Side-chain substitutions in a minibinder for a thiopeptide biosynthesis protein

The target is a thiopeptide-type bacteriocin biosynthesis domain-containing protein from Streptomycetaceae, and the sequence used may be a single domain of it. Its binding site combines two helical stretches, their adjoining loops and a strand region.

Target sequence: MNDNGDPDDAVLLAQLDTTPGRADAWERLLAAADEFASRPHAEDDVRWEMPRRQPDGSMSFGRPVYGERVDRARRALSEVGAVTPAYHWTRHVPPRLPDDGSPLPPADAMRLATHIVRGERFGDGHIGKALEQGILQAVLASLATWHRDHQDHRDRSRG

Starting binder, 65 residues: MYRVEIEGVDEEELDRELRRALRRNRREMREEARRMGPRYVWVRVKIIFKATGEILYVHRKVYVG

Here is the predicted structure of the unmutated complex.
């Protein structure tokens, strides 16, 4: 771990688990990337529960309830190693999406995935905001492309 | 609703401060809840990330009965 807890890109990418035991997790990540690419937003992705009086007299207040495809995406990100303690997300401002439309580098996708998924425990609606801003979609797309490139190189070496 | 503020640098420190703040404030919340009747209260926690200055909010339901 270096002084700032932000490893070089190669060190971060090495956290991605490409072993055969994670093949199903990668397939779920690829499916999630495709889902969000074809339909970037859906009504049931995020619902904010309104504050209401509880039977015990207390007051609940609004917090996010995430839909199934959002939950699948966050689980897939964790299972493939894109969400990683190797990146100390609390010490850094998250990377921005490239302004010029260029693809999100996969190491920055890992940094953003870590901010998004681990950050939800400390900030209600963190995932929902990332979805609204197109960040979750870009993260999934970047990692899906990275994975396809690595699988294609392996397959092509035999023809 | 009850409000608490914590701050920290690392995820482990923030976890520890969150647990401590909820425990510490539970005694006061329990006394207030007995007068008003509820067994649960909602706490809004303001989290200050000292390394970046970022401020996030999280809500916790706390059993006080």
């Amino acid at each position: 771990m270096n002084d700032n807890g932000d490893p070089d890109d190669a060190v971060l990418l090495a956290q991605l688990d490409t072993t055969p035991g994670r093949a199903d997790a990668w397939e779920r990540l690829l499916a999630a990337a495709d889902e969000f690419a074809s339909r970037p937003h859906a009504e049931d992705d995020v619902r904010w529960e309104m504050p209401r009086r509880q039977p015990d007299g207390s007051m609940s207040f609004g917090r996010p309830v995430y839909g199934e495809r959002v939950d699948r995406a966050r689980r897939a990100l964790s299972e493939v190693g894109a969400v990683t303690p190797a990146y100390h997300w609390t010490r850094h401002v998250p990377p921005r999406l490239p302004d010029d439309g260029s693809p999100l580098p996969p190491a920055d996708a890992m940094r953003l995935a870590t901010h998004i998924v681990r950050g939800e425990r400390f900030g209600d609606g963190h995932i929902g905001k990332a979805l609204e801003q197109g960040i979750l979609q870009a993260v999934l797309a970047s990692l899906a492309t990275w994975h396809r490139d690595h699988q294609d190189h392996r397959d092509r070496s035999r023809g | 609703m009850y409000r608490v503020e914590i701050e920290g640098v690392d995820e482990e420190e923030l976890d520890r401060e969150l647990r401590r703040a909820l425990r510490r404030n539970r005694r006061e919340m329990r006394e207030e809840a007995r007068r008003m009747g509820p067994r649960y209260v909602w706490v809004r926690v303001k989290i200050i990330f000292k390394a970046t200055g970022e401020i996030l909010y999280v809500h916790r339901k706390v059993y006080v009965g």

On the target, one helical stretch presents W89, T90 and R91, and the other presents R118, R121 and F122, with D124 in a loop just beyond. Target F61 lies in the strand region. The binder meets these surfaces with its first helix, its second and third strands, and several loops.

All structures and binding outcomes here, however plausible, are computed predictions and not measurements. Each step makes substitutions in the working design, the highest-ranked binder so far, and is compared with it.

Q: What does V58K, in the binder's third strand, do?

A: Predicted affinity is higher, and this becomes the working design. Valine rests against target F122 and D124. Lysine keeps those contacts, reaches target R121, hydrogen-bonds to the backbone of E120 and forms a salt bridge with D124. Its longer reach probably helps, although binder M1 and R60 lose contacts.

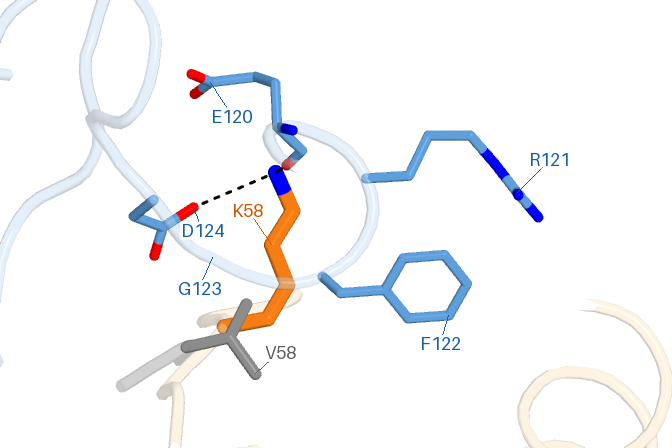
V58K beside target E120, R121, F122 and D124, with the old side chain gray, the new one orange and target residues blue. Throughout, dashed lines are the polar contacts of just the one model drawn; the text counts only contacts that most of the models share.

Q: How does V9Q/W42E, in a loop and the second strand, fare?

A: It ranks about the same and is not kept. Binder position 9 bonds to target T90 through its backbone, which glutamine does too. At position 42, tryptophan's contact with target R63 gives way to glutamate's with F61.

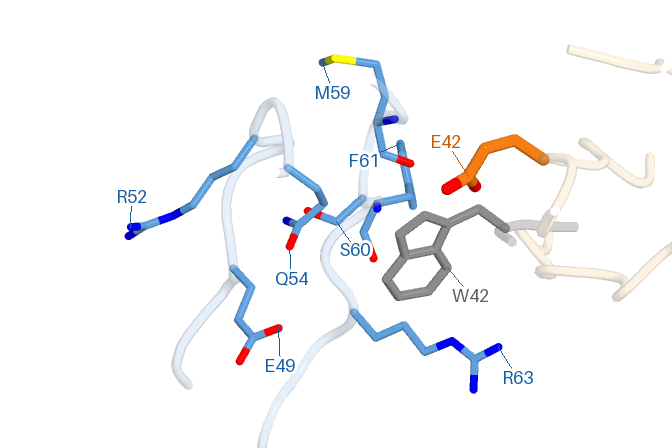
W42E near target M59, S60, F61 and R63.

Q: What follows from the loop substitution A51S?

A: The variant is inferior by the score, so alanine stays. Both residues lie against target R91, and the contacts do not explain the cost of adding a hydroxyl.

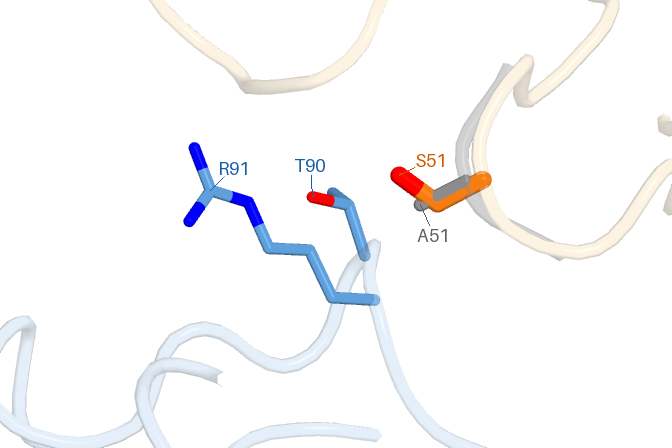
A51S beside target T90 and R91.

Q: What happens with Y57I in the third strand?

A: Predicted affinity is essentially unchanged, and tyrosine stays. Either residue makes a backbone-to-backbone hydrogen bond with target D124, which needs no aromatic ring. Added contacts elsewhere with target F61 and V93 bring no clear benefit.

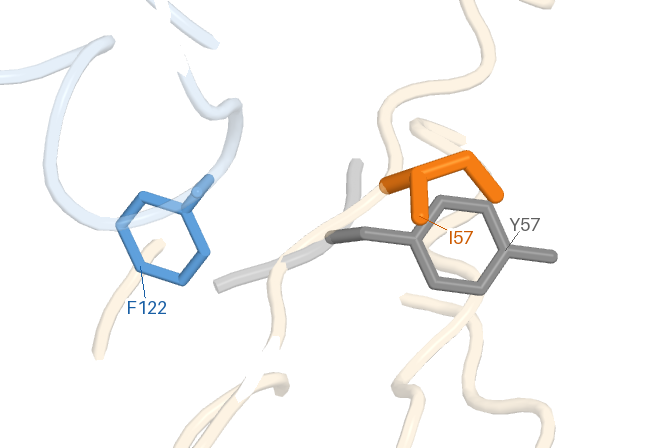
Y57I with target F122.

Q: How does H59Y, further along that strand, compare?

A: It ranks lower and is dropped. Tyrosine preserves the contact with target F61 and the backbone bond to D124, but loses histidine's side-chain hydrogen bond to D124. The smaller ring may fit better between these aromatic and acidic neighbours.

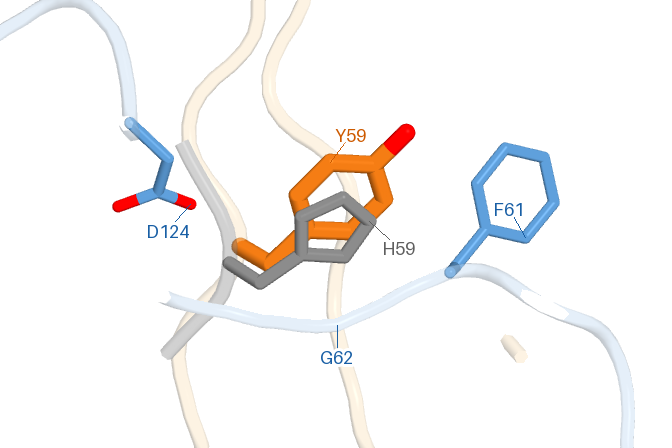
H59Y among target F61, G62 and D124.

Q: What is the effect of Y57H?

A: The two designs are level by the score, so nothing is carried forward. The backbone bond to target D124 survives again, suggesting that the main chain does the work at this position.

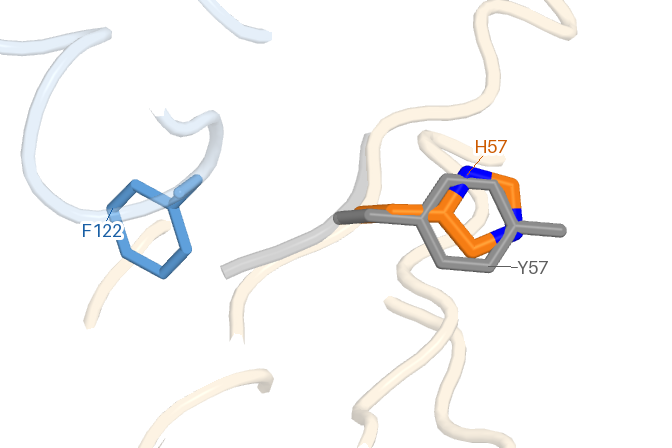
Y57H with target F122.

Q: Where does the adjacent pair Y57R/K58E rank?

A: It ranks far lower and is discarded. The binder can no longer be placed reliably, so its new contacts are unknown. Glutamate replaces a lysine paired with target D124, making charge repulsion a plausible cause, but this step does not separate the two substitutions.

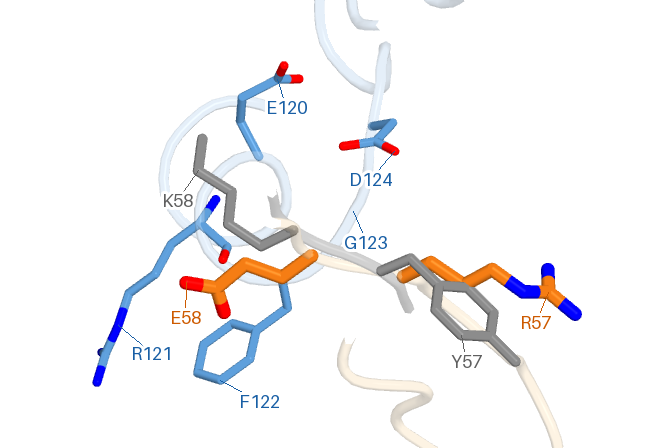
Y57R/K58E with target E120, R121, F122 and D124.

Q: What does F49S do in the second strand?

A: Predicted affinity is lower, and phenylalanine stays. Its ring lies against target W89, T90 and F122, spanning both helical stretches. Serine offers a hydrogen bond to the T90 backbone instead, apparently too little to replace that nonpolar surface.

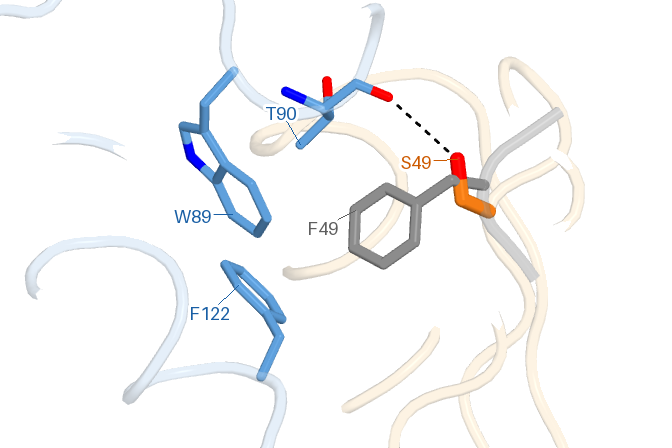
F49S among target W89, T90 and F122.

Q: How does E11Q/L56Y, in the first helix and third strand, fare?

A: It is far inferior by the score and is set aside. In the working design, E11 hydrogen-bonds to target W89, touches W89 and F122, and forms salt bridges with R118 and R121. Binder L56 meets target F122, G123 and H126. The variant has no dependable modelled arrangement, and lost charge, added bulk or both could be responsible.

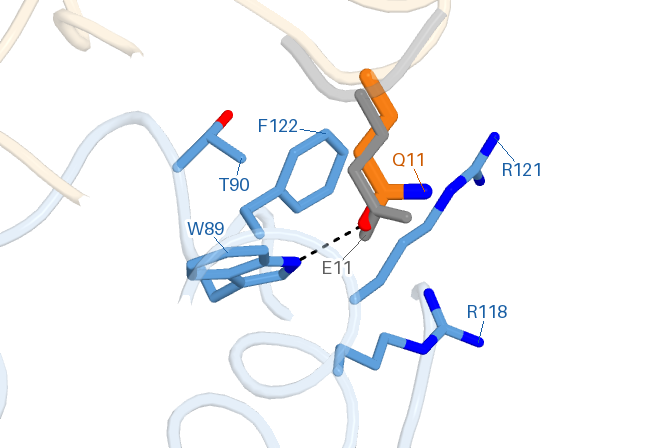
E11Q with target W89, R118, R121 and F122.

Q: What comes of the strand substitutions W42S/Y57M?

A: The ranking hardly moves, and neither is kept. Serine touches target F61 where tryptophan touched R63, while methionine retains the backbone bond to target D124. Binder R39 gains a salt bridge with target D56, and binder H59 loses its side-chain bond to D124, so that bond alone may not explain the H59Y result.

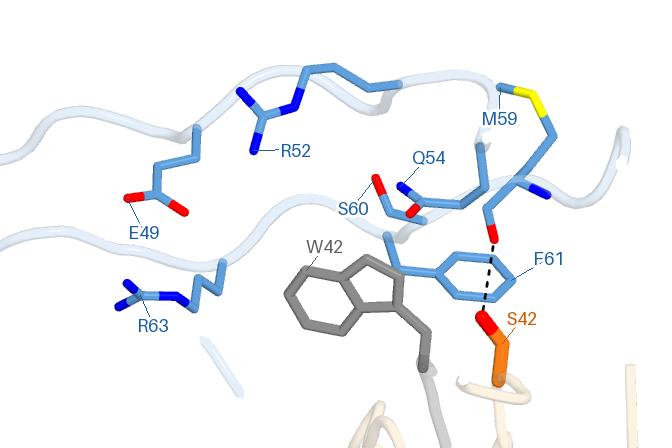
W42S near target M59, S60, F61 and R63.

Q: What does D10E do in the loop before the first helix?

A: Predicted affinity is lower, so aspartate remains. Aspartate only grazes target T90 and R91 in this model, whereas glutamate lies against R91 and forms a salt bridge with it. The contacts do not account for the decline, a reminder that an extra salt bridge need not help.

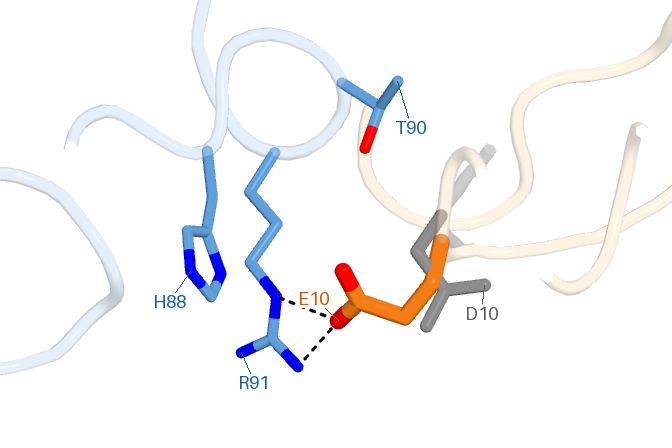
D10E near target H88, T90 and R91.

Q: How does E54M in the third strand compare?

A: It is superior by the score and becomes the working design. Glutamate has no consistent target contact, and methionine only brushes target W89. Binder T52 gains contact with target V93, while binder W42 leaves target R63. Removing a charge beside a nonpolar patch may help, though the contacts offer little explanation.

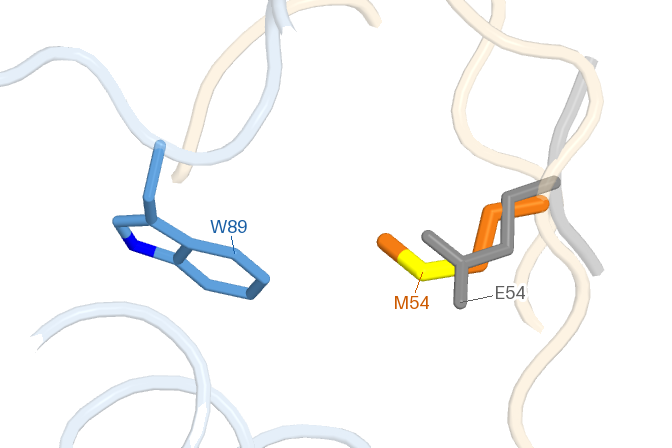
E54M beside target W89.

Q: What happens with W42L/K58L?

A: Predicted affinity is about the same, and the working design stands. Binder position 42 shifts from target S60 to F61. Leucine at 58 keeps only the contact with target F122, giving up lysine's hydrogen bond and salt bridge. Positive charge there thus seems dispensable, at least alongside W42L.

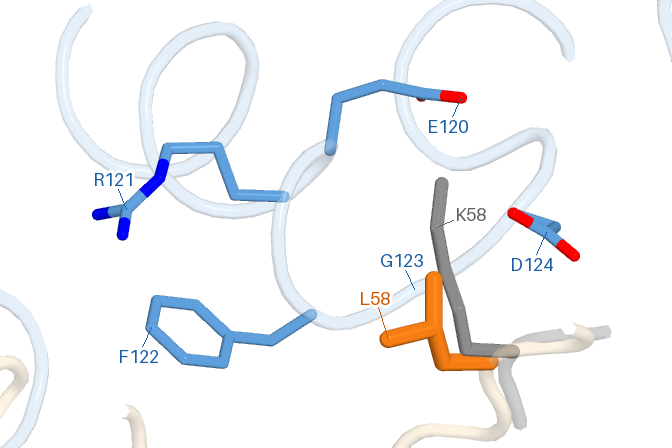
K58L beside target E120, R121, F122 and D124.

Q: Where does D10V rank?

A: It ranks lower and is not kept. In the current working design, aspartate forms a salt bridge with target R91, while valine scarcely reaches T90 or R91. Binder V9 also loses its backbone bond to target T90, and binder I47 and F49 lose some packing. Together with D10E, this suggests that the loop suits both aspartate's charge and its short length.

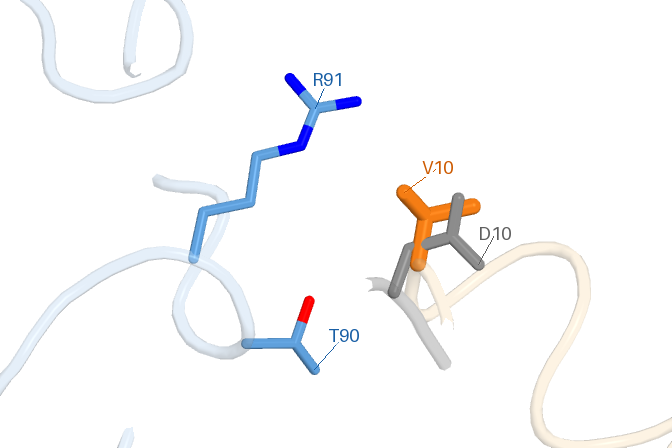
D10V beside target T90 and R91.

Q: What is the effect of L56A/Y57W?

A: The pair is comparable by the score and is not adopted. Alanine only skims target F122, G123 and H126, where leucine sits closely, and tryptophan keeps the backbone bond to target D124. Binder M54 gains contact with target P94, which might offset some lost packing.

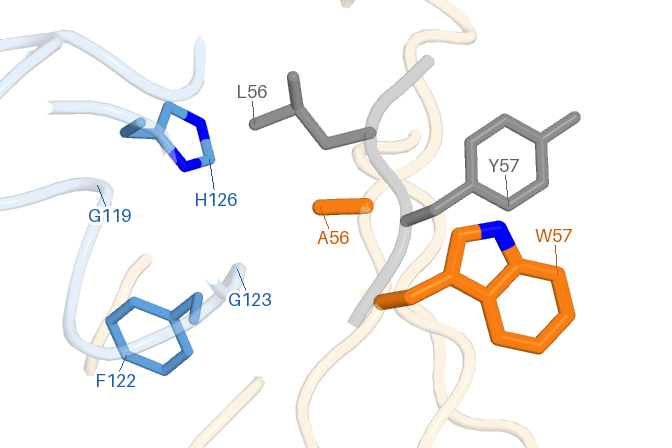
L56A/Y57W near target G119, F122, G123 and H126.

Q: How does V9T/I47V, in a loop and the second strand, fare?

A: It ranks higher, and both substitutions enter the working design. Threonine keeps the backbone bond to target T90, and the smaller valine still meets target F122. Elsewhere, binder Y40 gains a hydrogen bond to target S58, and binder W42 regains target R63. The binder may sit a little differently, but neither substitution can be credited alone.

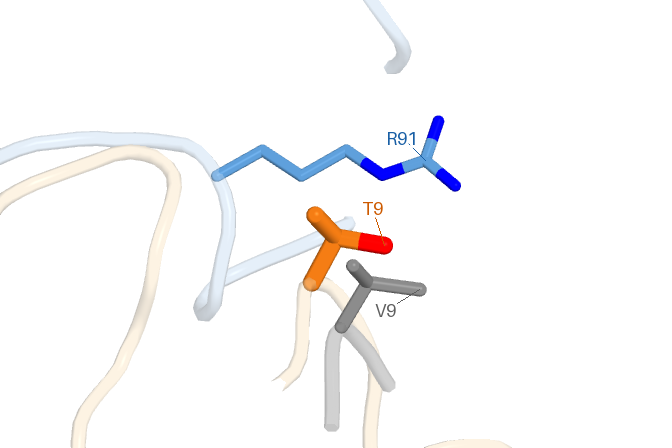
V9T beside target R91.

Q: What does Y57I do in this working design?

A: Predicted affinity again holds about steady, and tyrosine stays. The backbone bond to target D124 persists. Binder Y40 and W42 lose contacts with target S58, M59 and S60, suggesting that those contacts contribute little.

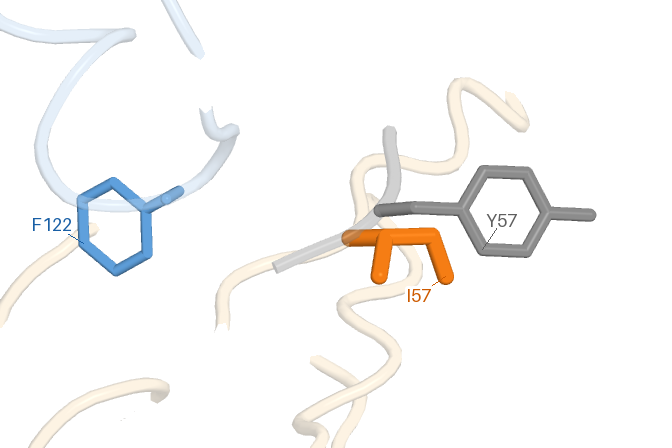
Y57I with target F122.

Q: What follows from E11D in the first helix?

A: Predicted affinity is far lower, so glutamate is retained. Aspartate still bonds to target W89 and R118 but no longer reaches F122 or R121. Binder D10 also loses its salt bridge with target R91. Since the charge is unchanged, glutamate's extra methylene probably supplies the reach this position needs.

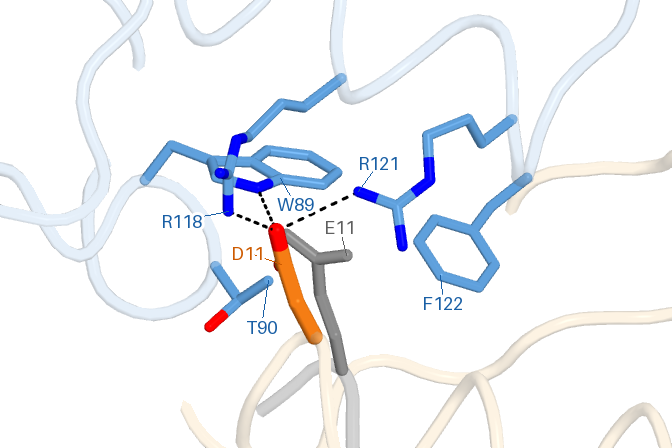
E11D among target W89, R118, R121 and F122.

Q: How does F49H/H59V, across the second and third strands, compare?

A: It is far inferior by the score and is dropped. Histidine at 49 touches target W89 and T90 but misses F122. Valine at 59 keeps the backbone bond to target D124, losing the side-chain bond to it and the contacts with target F61 and R63. Both positions have proved sensitive singly, so either or both may contribute.

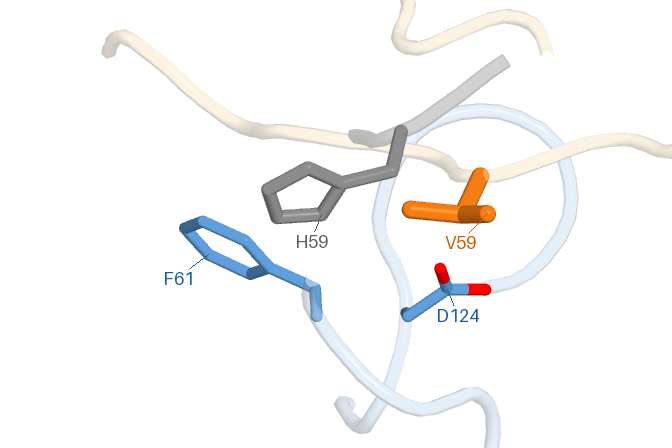
H59V beside target F61 and D124.

The best design overall carries V9T/I47V/E54M/V58K. It ranks far higher than the start, and its interface is predicted with confidence.

Final sequence: MYRVEIEGTDEEELDRELRRALRRNRREMREEARRMGPRYVWVRVKVIFKATGMILYKHRKVYVG

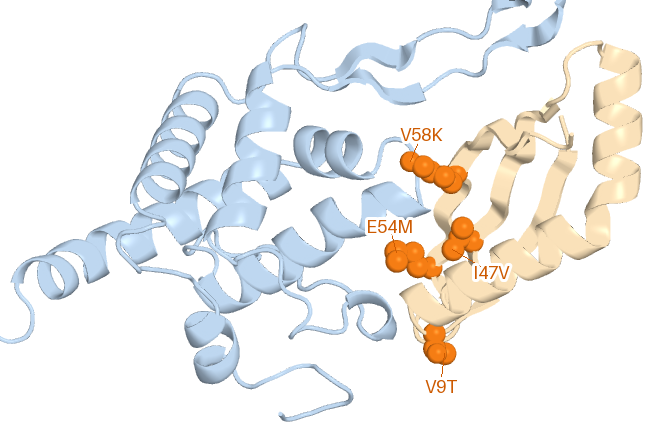
The final complex, with the target pale blue, the binder pale orange and side chains that differ from the start as orange spheres.

The predictions favor a binder that covers target W89 and F122 and complements the charges around them. They call for glutamate at binder position 11, long enough to reach both target R118 and R121, and phenylalanine at 49 to span the aromatic patch. They also prefer histidine at 59 beside target F61 and D124, with aspartate at 10 and alanine at 51 near target R91. Lysine suits binder position 58, though leucine ranks similarly alongside W42L. Methionine is favored over glutamate at 54, and T9 and V47 are favored as a pair.

Binder position 57, which bonds through its backbone, accepts varied side chains, and 42 appears tolerant in the combinations tried. The predictions argue against shortening binder E11, putting a polar residue at 49, or replacing D10, A51 or H59 with the residues tried. From paired substitutions only, they also caution against an acid at 58 near target D124, and against neutralizing binder E11 while enlarging L56.